Interviewer: The target is large ribosomal subunit protein bL27 from Leptospira biflexa serovar Patoc: MATKKGGGSTKNGRDSVSKRLGVKVYGGQQAIAGNIIVRQRGTEYKPGKNVGIGRDHTLYALVDGIVTFEHVTKERQQISVYPKV

The starting minibinder is: HNEEEEGENGLTGEEQLQEDLFQDTLHMYFKMRHDLEDTQEDLEDDIRELKKFPGSEEARRELREARIQLRRNFIAQRRLQMAVRAHVLAHQ

Designer: All structures and binding changes here are computed predictions, not laboratory measurements.

Interviewer: The first trial makes Met32Ile, His34Asp and Ala76Leu in the binder. What do the original residues touch?

Designer: His34, in helix 1, rests against target Arg20 and Arg39 and hydrogen-bonds to the latter. Met32 in helix 1 and Ala76 in helix 2 have no steady contact. Predicted affinity rises, and this becomes the parent, the design that further edits build on. Asp34 forms salt bridges with both arginines and a backbone hydrogen bond with target Arg20, while the other two stay off the target. A shorter side chain may suit this spot, though no single edit can take credit.

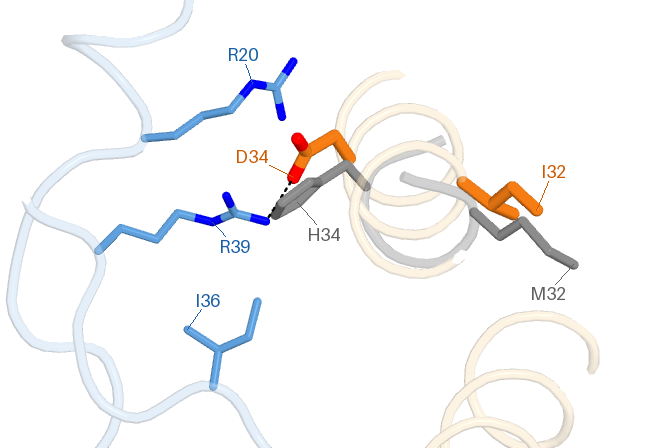
His34Asp and Met32Ile near target Arg20, Ile36 and Arg39, with old side chains gray, new ones orange and target residues blue. The close-ups each come from a single predicted structure, whose polar contacts are dashed; the discussion ignores those that don't recur across predictions.

Interviewer: What about Asp24Ser, Lys51Glu and Ala66Leu?

Designer: Only Asp24, in helix 1, has a steady partner, forming a salt bridge with target Arg55. Predicted binding is about the same, so the parent stays. Ser24 loses that bridge, Leu66 grazes target Gly7, and the binder shifts. New salt bridges from binder Glu41 and Asp42 to target Arg14 may compensate.

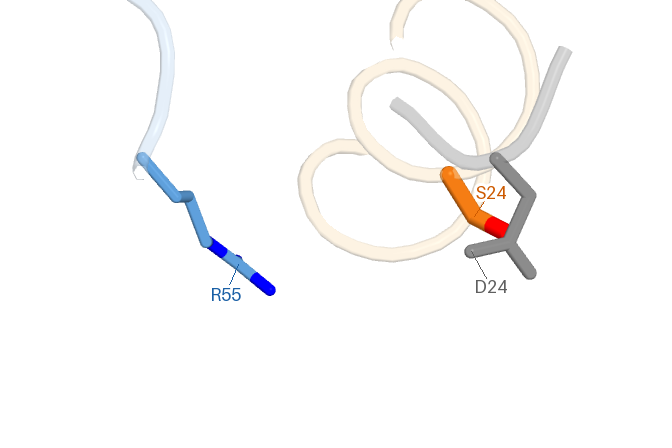
Asp24Ser beside target Arg55.

Interviewer: And Phe22Ile, Asp46Ser and Gln81Phe?

Designer: In helix 1, Phe22 and Asp46 brush target Tyr60 and Lys4, respectively. In helix 2, Gln81 lies against target Ile32. There is a large predicted loss. Phe81 keeps that contact, but the binder moves, and its Gln23 and Gln92 lose hydrogen bonds to the target backbone. Those losses may matter, though the responsible edit is unclear.

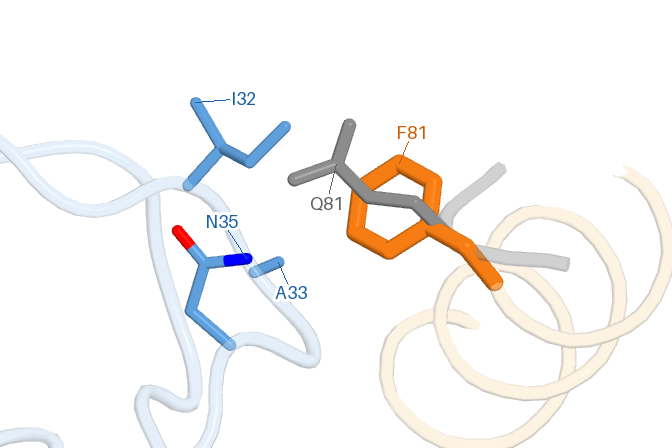
Gln81Phe near target Ile32, Ala33 and Asn35.

Interviewer: What does Asp34Arg do alone?

Designer: Asp34 pairs with target Arg20 and Arg39. The edit is predicted to diminish binding. Both salt bridges go, Arg34 puts a positive charge near target Arg39, and the binder shifts. Repulsion and added bulk are both plausible causes.

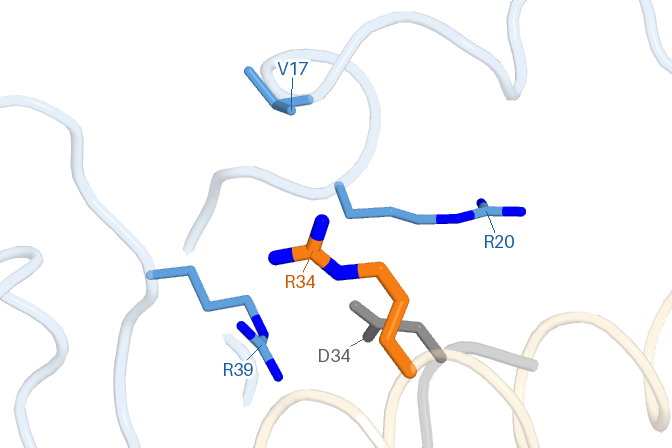
Asp34Arg near target Val17, Arg20 and Arg39.

Interviewer: How about Asp34Glu with Glu62Val and Leu89Arg?

Designer: Asp34 bridges the two target arginines. In helix 2, Glu62 has no steady partner and Leu89 touches target Ala33. Predicted affinity falls. Glu34 keeps both salt bridges but lacks the backbone hydrogen bond, Arg89 still meets target Ala33, and Val62 skims target Met1. Glutamate's extra length may fit poorly, but the other edits could also be responsible.

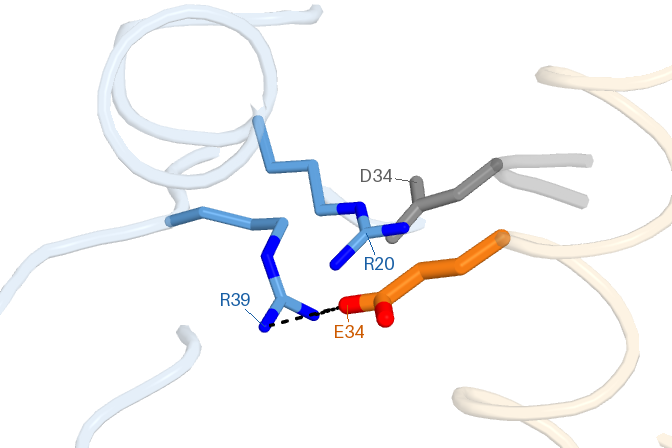
Asp34Glu with target Arg20 and Arg39.

Interviewer: What happens with Asp20Glu and Gln23His?

Designer: Both helix 1 residues hydrogen-bond with target Arg55, and Asp20 adds a salt bridge. The pair is disfavored by the calculation. Glu20 keeps only its backbone hydrogen bond, and His23 merely brushes target Ile53, Arg55 and Tyr60. Histidine's ring may be unable to reach the backbone as glutamine's flexible amide does. Binder Asp34 also separates from target Arg20.

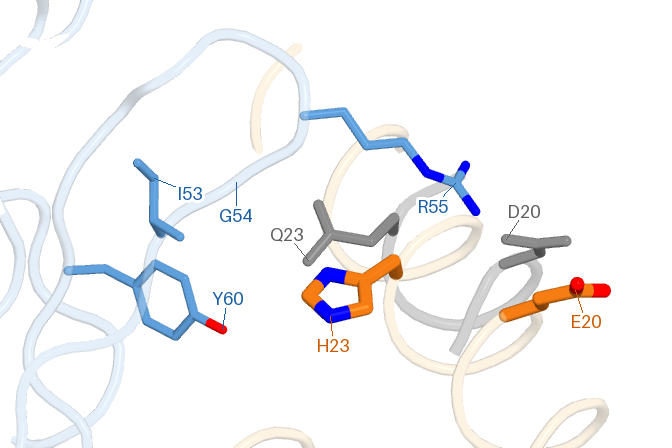
Gln23His and Asp20Glu near target Ile53, Gly54, Arg55 and Tyr60.

Interviewer: And Leu26Ile?

Designer: Leu26, in helix 1, sits against target Tyr60. The predicted effect is neutral, and the edit is not kept. Ile26 holds the same contact, although the binder shifts and some other contacts change. Either hydrophobic shape seems able to cover the ring.

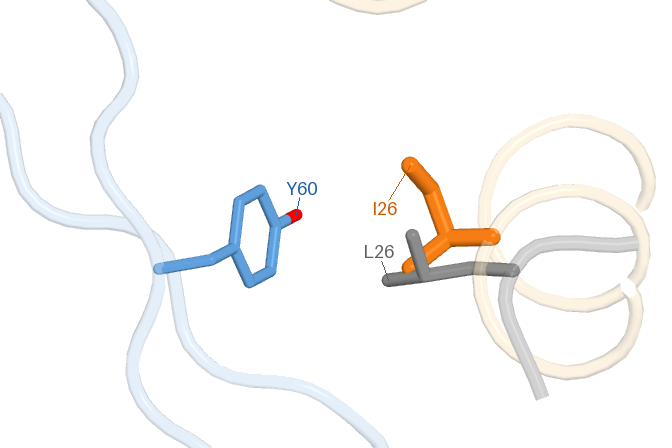
Leu26Ile beside target Tyr60.

Interviewer: What comes of Asp42Tyr?

Designer: Asp42, further along helix 1, lightly touches target Ser9 and Thr10. Predicted affinity holds level, so the parent stays. Tyr42 hydrogen-bonds to the backbone of target Lys5. This glycine-rich end of the target is probably flexible, which could make contacts there worth little.

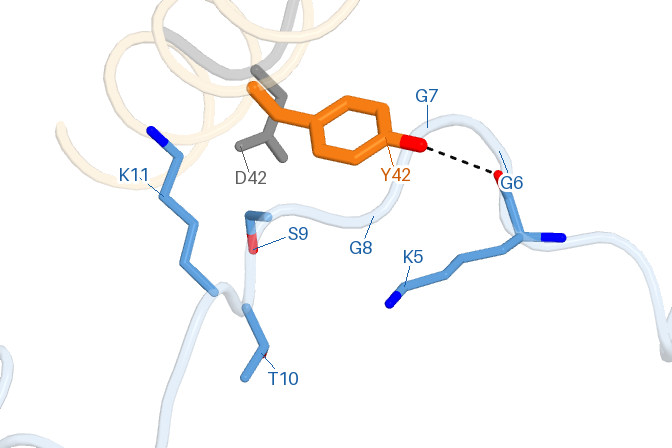
Asp42Tyr alongside the target stretch from Lys5 to Lys11.

Interviewer: How do Asp34Tyr and Val84His fare?

Designer: Asp34 engages target Arg20 and Arg39, while Val84, in helix 2, lies against target Gly34. Predicted affinity falls sharply. Tyr34 touches target Arg20 without either salt bridge, and His84 adds a hydrogen bond to the backbone of target Gly34. The binder shifts, and its Asp20 and Gln23 lose their bonds to target Arg55. Extra bulk at either site could be displacing it.

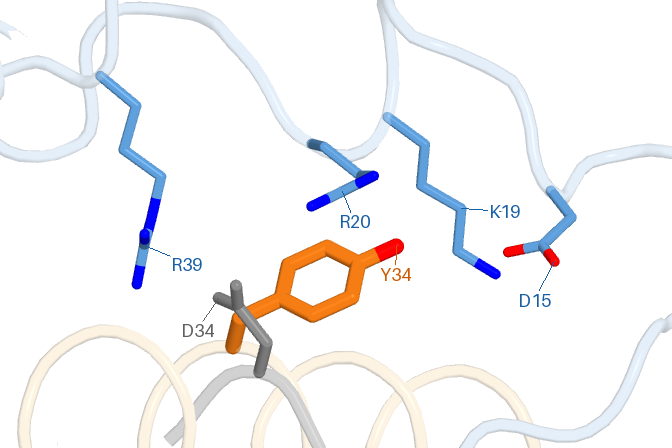
Asp34Tyr near target Asp15, Lys19, Arg20 and Arg39.

Interviewer: What about Asp20Gln, Asp38Tyr and Glu62Thr?

Designer: In helix 1, Asp20 and Asp38 form salt bridges with target Arg55 and Arg20, respectively, while Glu62 has no steady contact. The predicted effect is negative. Gln20 only grazes target Arg55, Tyr38 skims target Asp15 and Ser18, and binder Gln23 loses its hold as the helices move. Removing two acids that face arginines may explain it, but neither edit is tested alone.

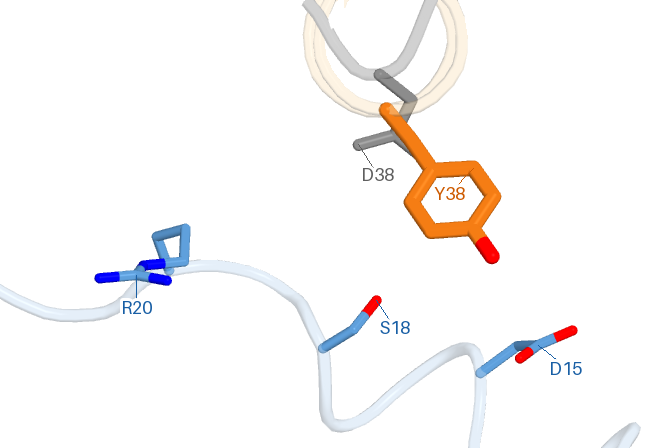
Asp38Tyr near target Asp15, Ser18 and Arg20.

Interviewer: And Glu62Asp by itself?

Designer: Glu62 has no lasting contact with the target. The calculation shows no real preference, and the parent stands. Asp62 keeps the charge and just reaches target Ala2, so the position is probably peripheral.

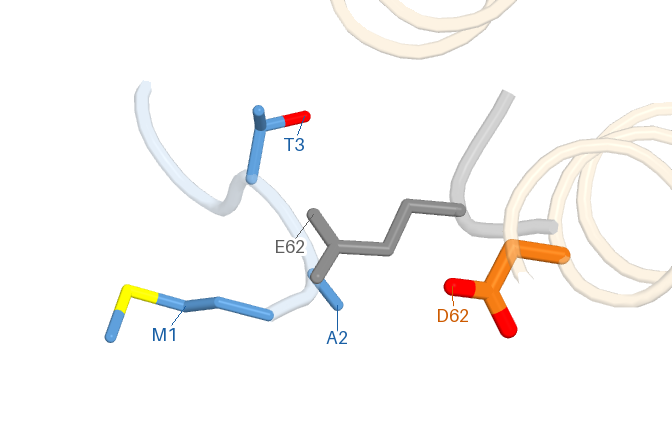
Glu62Asp near target Met1, Ala2 and Thr3.

Interviewer: What do Arg85Leu and Val88His do?

Designer: Both sit in helix 2. Arg85 lies across target Ile32 and Ala33 and pairs with target Asp64, while Val88 nestles against target Tyr60 and Leu62. The predicted loss is large. The binder can no longer be placed reliably, so its new contacts are unknown. Removing a salt bridge and pushing a larger, polar ring into a hydrophobic patch could each contribute.

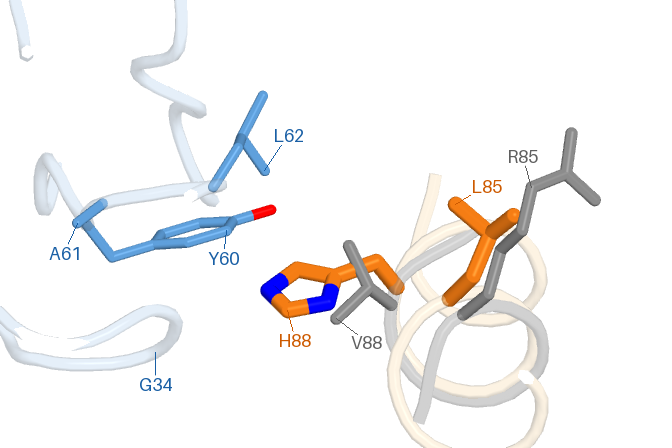
Val88His and Arg85Leu near target Gly34, Tyr60, Ala61 and Leu62, with the old binder laid onto the new pose.

Interviewer: How about Glu65Ser with Val84Ile?

Designer: Glu65, in helix 2, has no steady partner, and Val84 touches target Gly34. Predicted binding is essentially unchanged, and neither edit is kept. Ser65 stays off the target and Ile84 preserves the contact, suggesting room for a slightly larger hydrophobic residue.

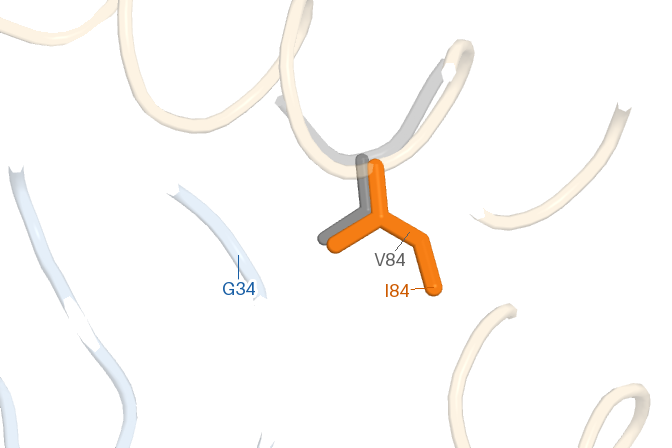
Val84Ile beside target Gly34.

Interviewer: What does Lys51Glu do on its own?

Designer: Lys51, late in helix 1, makes no steady target contact. The predicted effect is neutral, leaving the parent in place. Glu51 finds no partner either. The binder shifts and trades some salt bridges for others, which may roughly cancel.

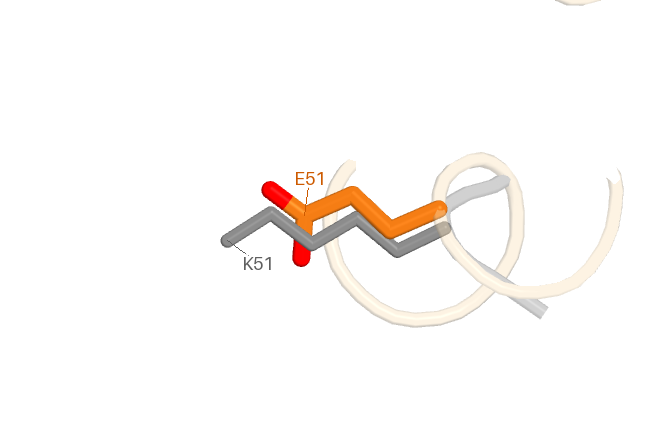
Lys51Glu with the old binder laid onto the new pose and no target residue close enough to draw.

Interviewer: And His27Met?

Designer: His27, in helix 1, has no steady contact with the target. The edit is predicted to boost binding and joins the parent. Met27 lies along target Gly54, Arg55 and Asp56. As the binder shifts, its Gln23 gains contact with target Gly54, though its Asp20 loses a salt bridge. Methionine's flexible, nonpolar chain probably follows this loop more closely than a rigid ring can.

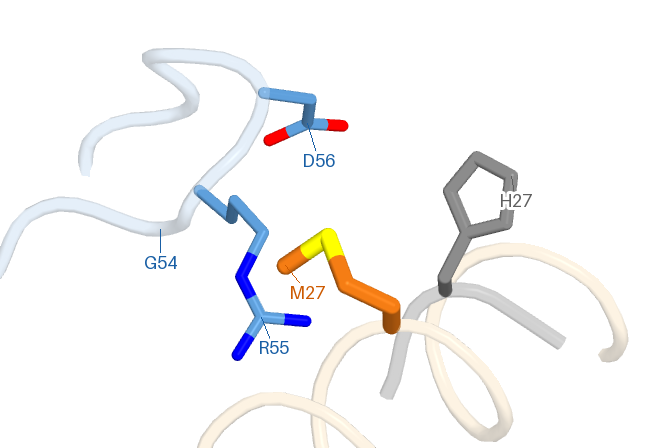
His27Met beside target Gly54, Arg55 and Asp56.

Interviewer: What happens with Gln18Leu?

Designer: Gln18, early in helix 1, has no steady target partner. Predicted affinity stays about level, so glutamine remains. Leu18 makes no contact either, and its hydrophobic surface presumably has nothing on the target to cover.

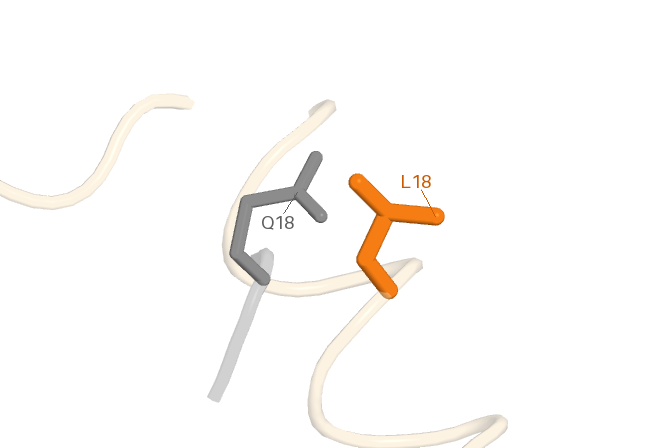
Gln18Leu, with no target residue close enough to draw.

Interviewer: What about Phe30Asp?

Designer: Phe30, in the middle of helix 1, presses against target Ile36, Thr58 and Tyr60. The edit is strongly disfavored by the calculation. Asp30 gains a salt bridge with target Arg39 and still touches target Ile36, but loses the other two contacts. Binder Gln23 and Met27 also lose packing. The new charge pair apparently cannot replace a ring that covers this surface and may steady its neighbors.

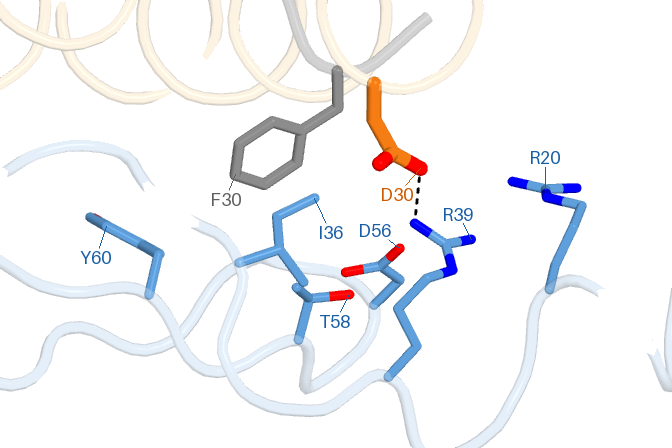
Phe30Asp among target Arg20, Ile36, Arg39, Asp56, Thr58 and Tyr60.

Interviewer: How do Asp34Trp and Glu41Ser fare?

Designer: Asp34 pairs with target Arg20 and Arg39, and Glu41, in the same helix, brushes target Lys19. The result is a predicted loss. Trp34 rests against both arginines without salt bridges, while Ser41 hydrogen-bonds to the lysine. Tryptophan may be too bulky here, though its effect is not isolated.

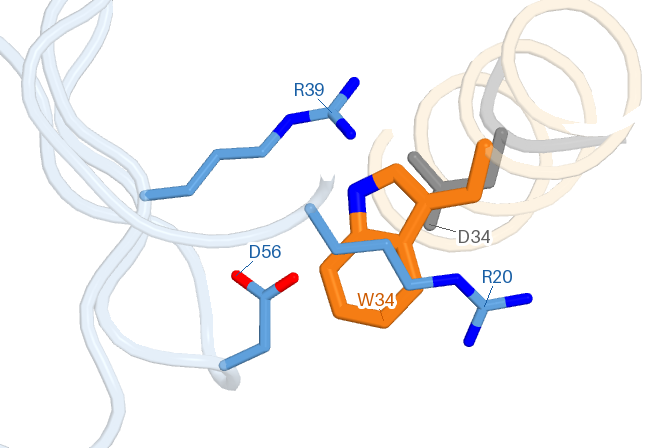
Asp34Trp near target Arg20, Arg39 and Asp56.

Interviewer: And Asp34Gly with Phe53His?

Designer: Asp34 has those same two salt bridges, and Phe53, in the loop between the helices, grazes target Met1. The predicted effect is positive, and both edits are kept. Gly34 only skims the two arginines, and His53 has no steady contact. The contacts do not explain the gain. Small size may matter more than charge at binder position 34, or the loop edit may contribute.

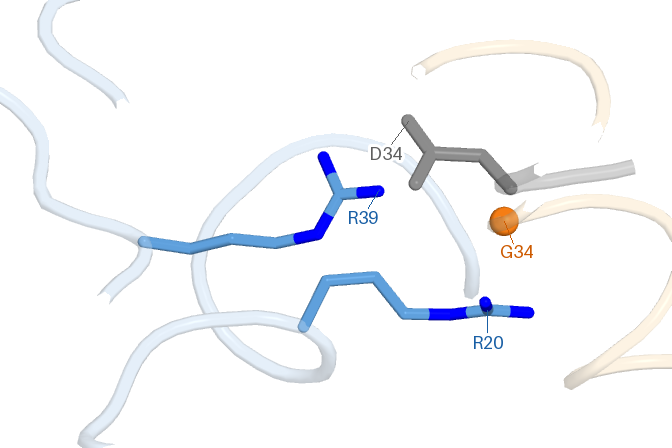
Asp34Gly with target Arg20 and Arg39.

Interviewer: Which design comes out best overall?

Designer: The one carrying His27Met, Met32Ile, His34Gly, Phe53His and Ala76Leu relative to the start. It shows a large predicted gain, and its interface is modelled with confidence. Its sequence is: HNEEEEGENGLTGEEQLQEDLFQDTLMMYFKIRGDLEDTQEDLEDDIRELKKHPGSEEARRELREARIQLRRNFILQRRLQMAVRAHVLAHQ

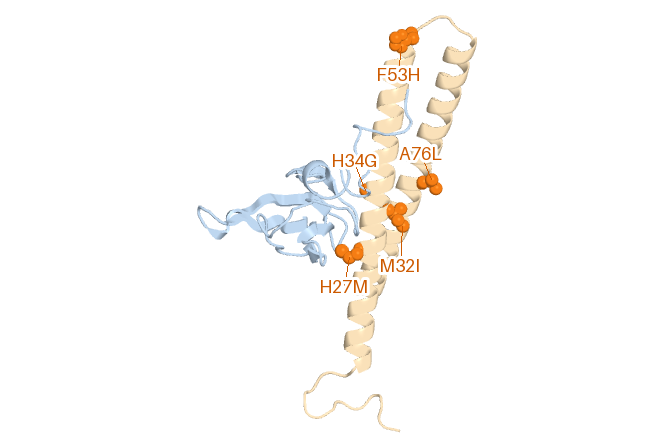
The whole final complex, with the target pale blue, the binder pale orange and side chains that differ from the start as orange spheres.

Interviewer: So what does this target want from a binder?

Designer: The predictions favor a hydrophobic center on helix 1. Binder Phe30 covers target Ile36, Thr58 and Tyr60, leucine or isoleucine at 26 meets that tyrosine, and Met27 follows the target loop from Gly54 to Asp56. Single edits support these choices.

Around that center, they favor binder Gln23 bonding to the target backbone, with Asp20 and Asp38 facing target Arg55 and Arg20. On helix 2, they favor keeping Gln81 against target Ile32, valine or isoleucine at 84 against target Gly34, Arg85 paired with target Asp64, and Val88 against target Tyr60 and Leu62. That evidence comes from combined edits and is less certain.

At binder position 34, the favored designs carry something small, glycine or aspartate. The predictions argue against arginine there, and more tentatively against other long or bulky residues. They also argue against trading the central aromatic ring for a charge, and give little reward for edits that reach only the target's amino-terminal tail.